Engineer: The target is a ketopantoate reductase family protein from Sodalis.

Target sequence: MPSITTALWEKWILLSSLGGITCLMRGTIGQVAAAPGGEAFAHALIEEVASVAEAGGYRRRDEVIAETTSLLTQ

Starting nanobody, numbered sequentially along the chain: EVKLVESGGGLVQPGGSLRLSCAASGSIDDFIAMGWYRQTPGKQRDLVADILRYGSTFYGDSVKGRFTISRDNTKNTVYLQMNSLKPEDTAVYYCYGVTRDGNHYWGQGTQVTVSS

Analyst: All structures and outcomes here come from computational predictions of the interface, not from measurements.

Engineer: What does D50Q+L52Q do in the binder's CDR2? Asp50 touches target Ala40 and hydrogen-bonds to His43, while Leu52 rests against target His43, Ala44 and Glu47.

Analyst: Predicted affinity is lower, so the starting design remains the current lead. No reliable pose emerges. Losing either the carboxylate beside target His43 or the leucine's packing could be responsible.

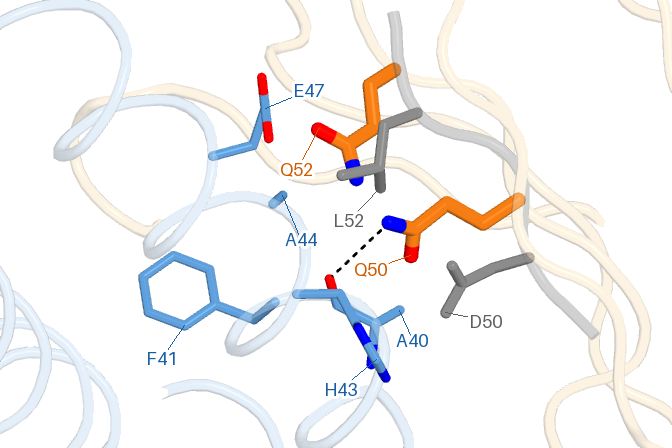
D50Q+L52Q near target Ala40, His43 and Glu47, with old side chains gray, new ones orange and target residues blue. In every panel, a dashed line is a polar contact in that particular model; only those that persist from model to model count as bonds in the text.

Engineer: And D50R+L52F+F58H? The additional CDR2 site, Phe58, lies against target His43 and Thr69.

Analyst: This variant is predicted to bind more weakly than the current lead. Its placement is uncertain, but arginine reverses the charge at position 50 and may be too long to fit beside target His43.

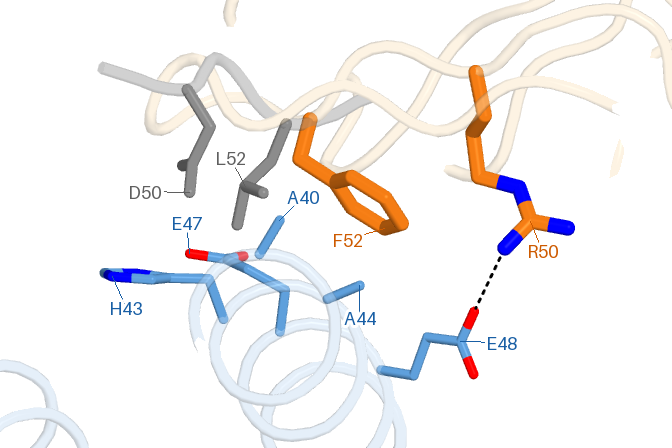
D50R and L52F beside target Ala40, His43 and Glu47.

Engineer: What about D50L+Y96T? In CDR3, Tyr96 contacts target Gly37 and Ala40, hydrogen-bonding to the glycine's backbone.

Analyst: The pair is predicted to diminish binding, with no dependable pose. Leucine cannot supply Asp50's hydrogen bond, and threonine is probably too short to supply Tyr96's.

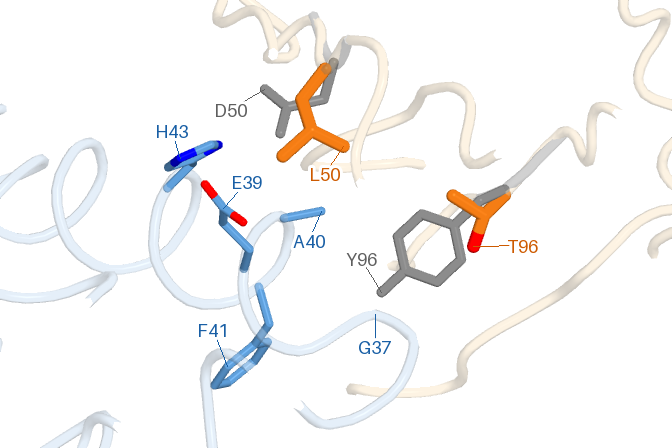
D50L+Y96T overlaid on the earlier design's pose, with target Gly37, Ala40 and His43.

Engineer: How does D50Q+Y54F+F58Y fare? Asp50 and Phe58 both meet target His43, while CDR2's Tyr54 only grazes target Glu47.

Analyst: Predicted affinity is lower, and the current lead stays. The new contacts are unresolved. Every variant so far replaces Asp50, which suggests its bond to target His43 matters, though none isolates it.

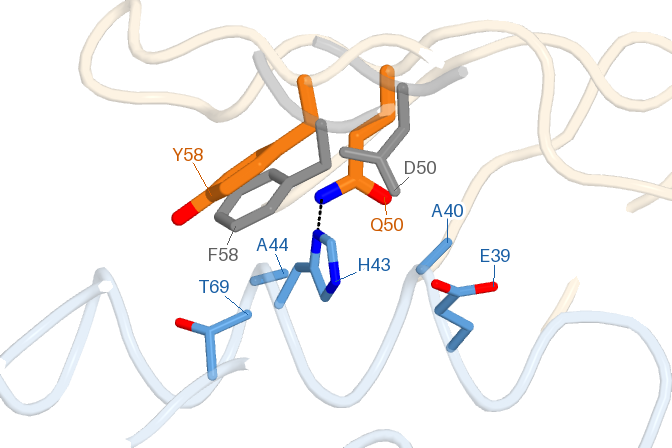
D50Q and F58Y with target Ala40, His43 and Thr69.

Engineer: What happens with Y54R+H104Q? Tyr54 skims target Glu47, and CDR3's His104 brushes target Gly37 and Phe41.

Analyst: Predicted affinity is higher, making this the current lead. Arg54 forms salt bridges with target Glu47 and Glu54 and hydrogen-bonds to Ser51, despite the target's positive Arg60 nearby. Gln104 only brushes target Met25, Pro36 and Gly37. A long cation reaching the acidic patch is the likelier explanation, although the edits come together.

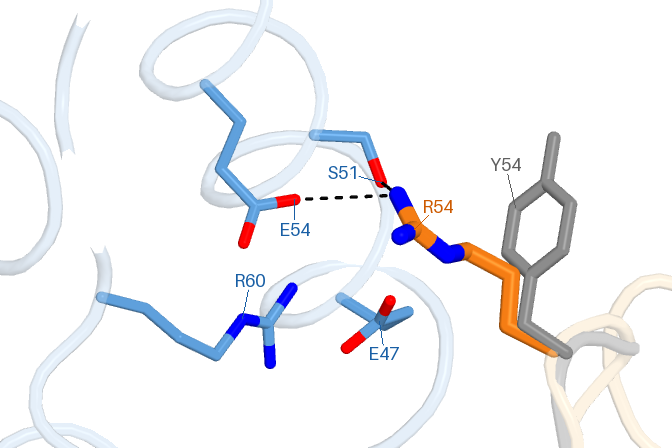
Y54R among target Glu47, Ser51, Glu54 and Arg60.

Engineer: And L52G+F58H+D101G? Leu52 covers target His43, Ala44 and Glu47, Phe58 meets target His43 and Thr69, and CDR3's Asp101 has no lasting contact.

Analyst: Together they are predicted to boost binding, and all carry forward. Gly52 gives up the leucine's contacts, His58 keeps target His43, and Gly101 grazes target Leu24. Binder Ser56 now settles against target Glu47, so removing bulk may let CDR2 sit differently.

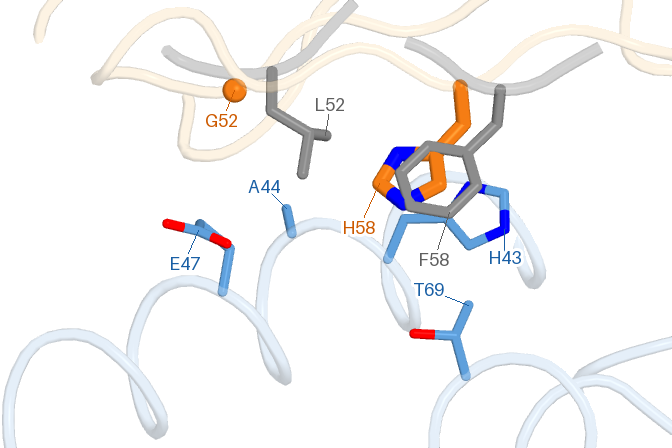
L52G and F58H near target His43, Ala44, Glu47 and Thr69.

Engineer: What of A33G+N103D? CDR1's Ala33 lightly touches target Ala40 and Ala44, and CDR3's Asn103 has no stable partner on the target.

Analyst: This variant is predicted to bind more tightly and becomes the current lead. Gly33 just skims target Ala44, and Asp103 remains unengaged, so the contacts don't explain the gain.

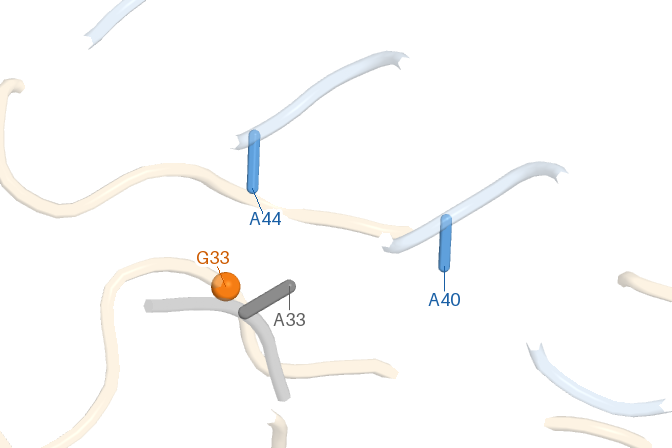
A33G beside target Ala40 and Ala44.

Engineer: How about S56E+V98I+G102M? CDR2's Ser56 sits against target Glu47. In CDR3, Val98 rests on target Phe41, and Gly102 brushes target Met25 and Phe41.

Analyst: Predicted affinity is far lower, so the edits are dropped. Ile98 keeps target Phe41 and Met102 meets target Leu24 and Phe41, but Glu56 puts a negative charge against target Glu47. Binder Ile32 loses target Phe41, Arg54 loses its packing with target Ser51, and framework Tyr37 loses its hydrogen bond to target Gly37's backbone. Repulsion, crowding or both may shift the binder.

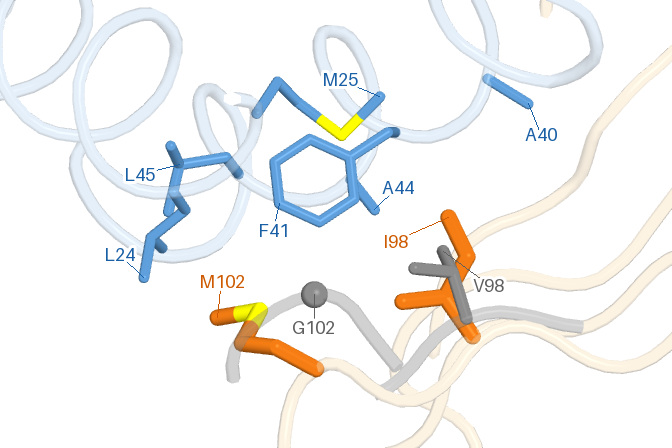
V98I and G102M near target Leu24, Met25 and Phe41.

Engineer: And G101L+G102L in CDR3? Gly101 grazes target Leu24, and Gly102 grazes target Met25 and Phe41.

Analyst: These are predicted to diminish binding sharply. Leu101 finds no steady partner, while Leu102 lies against target Leu24, Phe41 and Leu45, and binder Gln104 gains target Phe41. Yet Ile32 and Tyr37 lose the same contacts as before. Bulk at position 102 may gain local packing by displacing the rest of the interface.

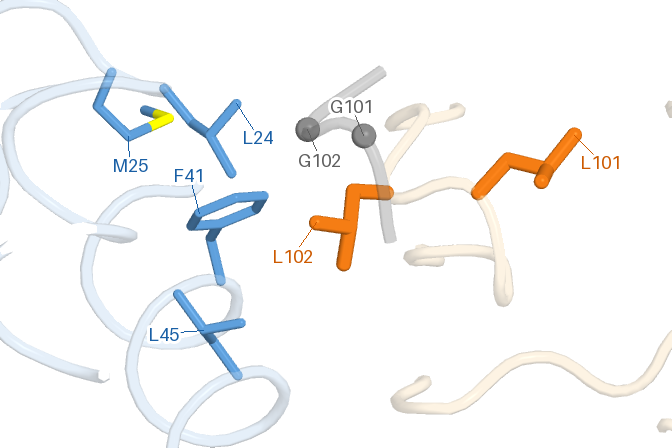
G101L+G102L with target Leu24, Phe41 and Leu45.

Engineer: What does D50L+R54Q+S56K do to CDR2? Asp50 bonds to target His43. In the current lead, Arg54 touches target Ser51 and hydrogen-bonds to the backbone of target Glu47, which Ser56 also contacts.

Analyst: The variant is predicted to bind much more weakly and cannot be placed reliably. It removes both the carboxylate at 50 and the cation at 54, and either loss could hurt.

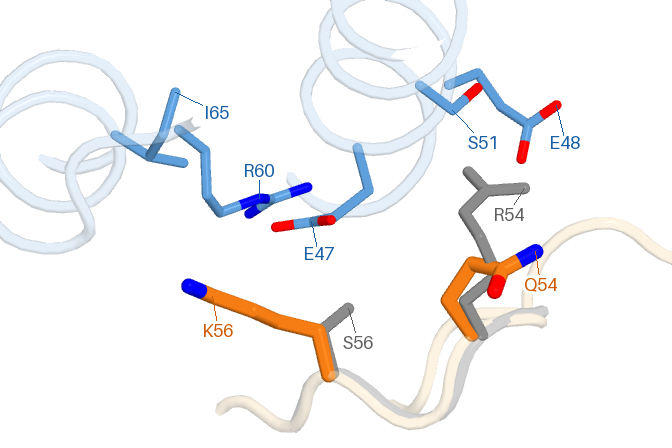
R54Q and S56K overlaid on the earlier design's pose, near target Glu47, Ser51 and Arg60.

Engineer: What about R53Q+Y96R+G102P? CDR2's Arg53 forms a salt bridge with target Glu48, Tyr96 bonds to target Gly37's backbone, and Gly102 skims target Met25 and Phe41.

Analyst: Predicted affinity is much lower, with no trustworthy pose. Glutamine cannot keep the salt bridge, arginine lacks tyrosine's ring, and proline restricts the loop, so there are several plausible causes.

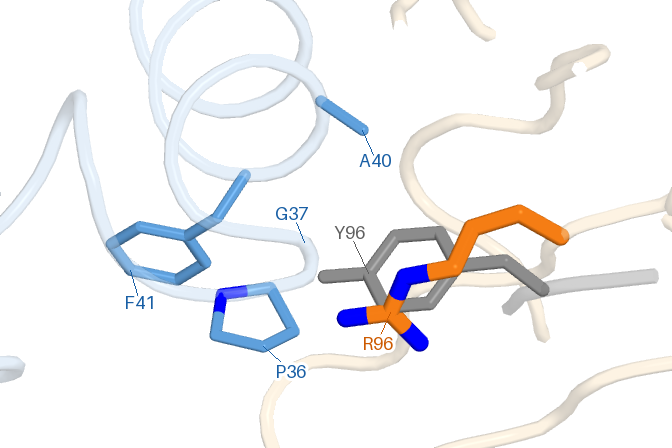
Y96R near target Pro36, Gly37, Ala40 and Phe41.

Engineer: And D30S+F31L+M34V? None of these CDR1 residues consistently touches the target.

Analyst: They are predicted to boost binding, giving a new current lead. The replacements make no steady contact either, but neighboring Ile32 now reaches target Leu45. The effect may be indirect, through the loop's shape.

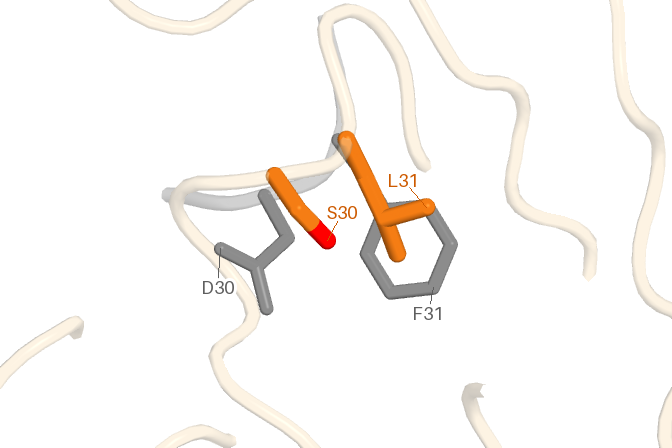
D30S and F31L, with no target residue close enough to draw.

Engineer: How does I32L+T99I fare? CDR1's Ile32 nestles among target Phe41, Ala44, Leu45 and Glu48, while CDR3's Thr99 grazes target Phe41.

Analyst: It is predicted to bind far more weakly and is set aside. Both new residues keep the same partners, so the contacts offer no explanation. Isoleucine's branching at 32 or threonine's hydroxyl at 99 might matter.

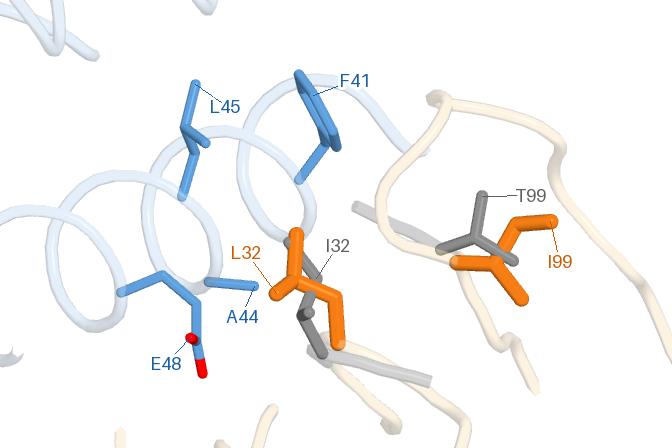
I32L+T99I with target Phe41, Ala44, Leu45 and Glu48.

Engineer: What happens with L31F+H58Y? CDR1's Leu31 has no regular contact, and CDR2's His58 leans on target His43.

Analyst: Predicted affinity is far lower, even though Tyr58 keeps target His43 and adds packing and a hydrogen bond with target Thr69. Restoring Phe31 may undo a helpful loop shape, or the larger ring at 58 may fit poorly. The contacts don't settle it.

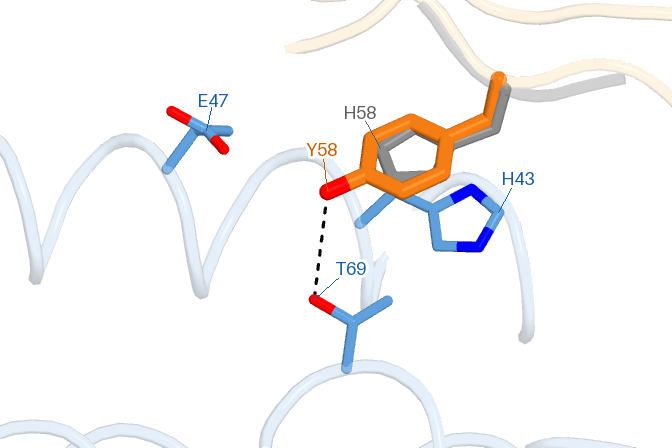
H58Y near target His43, Glu47 and Thr69.

Engineer: And R54K+G101Y? Arg54 pairs with target Glu47 and Glu54 and touches Ser51, close to Arg60. Gly101 brushes target Leu24.

Analyst: Predicted affinity is essentially unchanged, so the current lead stays. Lys54 hydrogen-bonds to target Ser51 without the salt bridges, and Tyr101 only skims target Leu24. Less repulsion from target Arg60 may offset the lost bridges, or they may contribute less than they seem to.

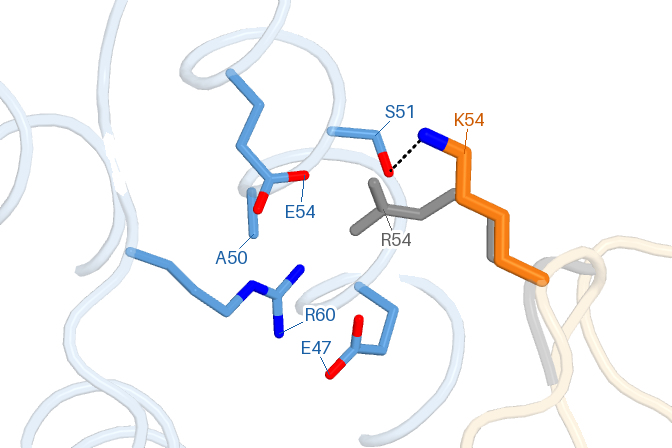
R54K among target Glu47, Ser51, Glu54 and Arg60.

Engineer: What about G33S+G101P? Gly33 in CDR1 lightly touches target Ala44, as Gly101 in CDR3 does target Leu24.

Analyst: The pair is predicted to diminish binding greatly, and its pose is uncertain. Serine may crowd position 33, or proline may force an unsuitable bend in CDR3.

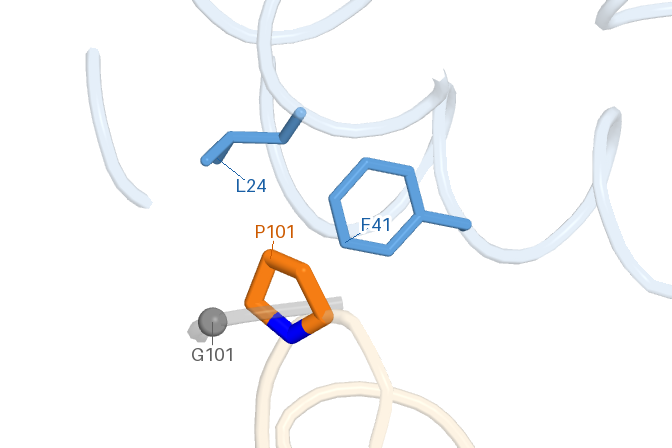
G101P near target Leu24 and Phe41.

Engineer: Which design comes out best overall?

Analyst: The current lead, carrying D30S+F31L+A33G+M34V+L52G+Y54R+F58H+D101G+N103D+H104Q. Its predicted affinity is far higher than the starting design's, and its interface is modelled with confidence.

Final sequence: EVKLVESGGGLVQPGGSLRLSCAASGSIDSLIGVGWYRQTPGKQRDLVADIGRRGSTHYGDSVKGRFTISRDNTKNTVYLQMNSLKPEDTAVYYCYGVTRGGDQYWGQGTQVTVSS

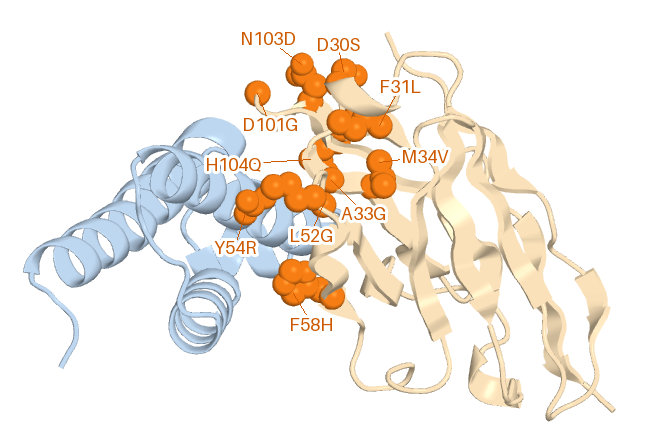
The final complex, target pale blue and binder pale orange, with side chains that differ from the start as orange spheres.

Engineer: What does this target want from a binder?

Analyst: The predictions favor aromatics around target Pro36, Gly37 and Ala40: binder Tyr37 and Tyr96 hydrogen-bond to the backbone there, and Trp106 packs alongside. Branched hydrophobic side chains suit target Phe41, which meets binder Ile32 and Val98, with Ile32 also reaching target Leu45.

In CDR2, they favor Asp50 and His58 against target His43, Arg53 opposite target Glu48, a cation at 54 near target Ser51 and its neighboring glutamates, and small, neutral Ser56 beside target Glu47. Glycine suits binder positions 33, 52 and 102.

They disfavor replacing Asp50, Tyr96 or Ile32, and introducing an acid at 56, tyrosine at 58, bulk at 102 or proline at 101 or 102, though each warning is inferred from combined edits. Added contacts alone do not ensure higher predicted affinity, especially when established ones are lost.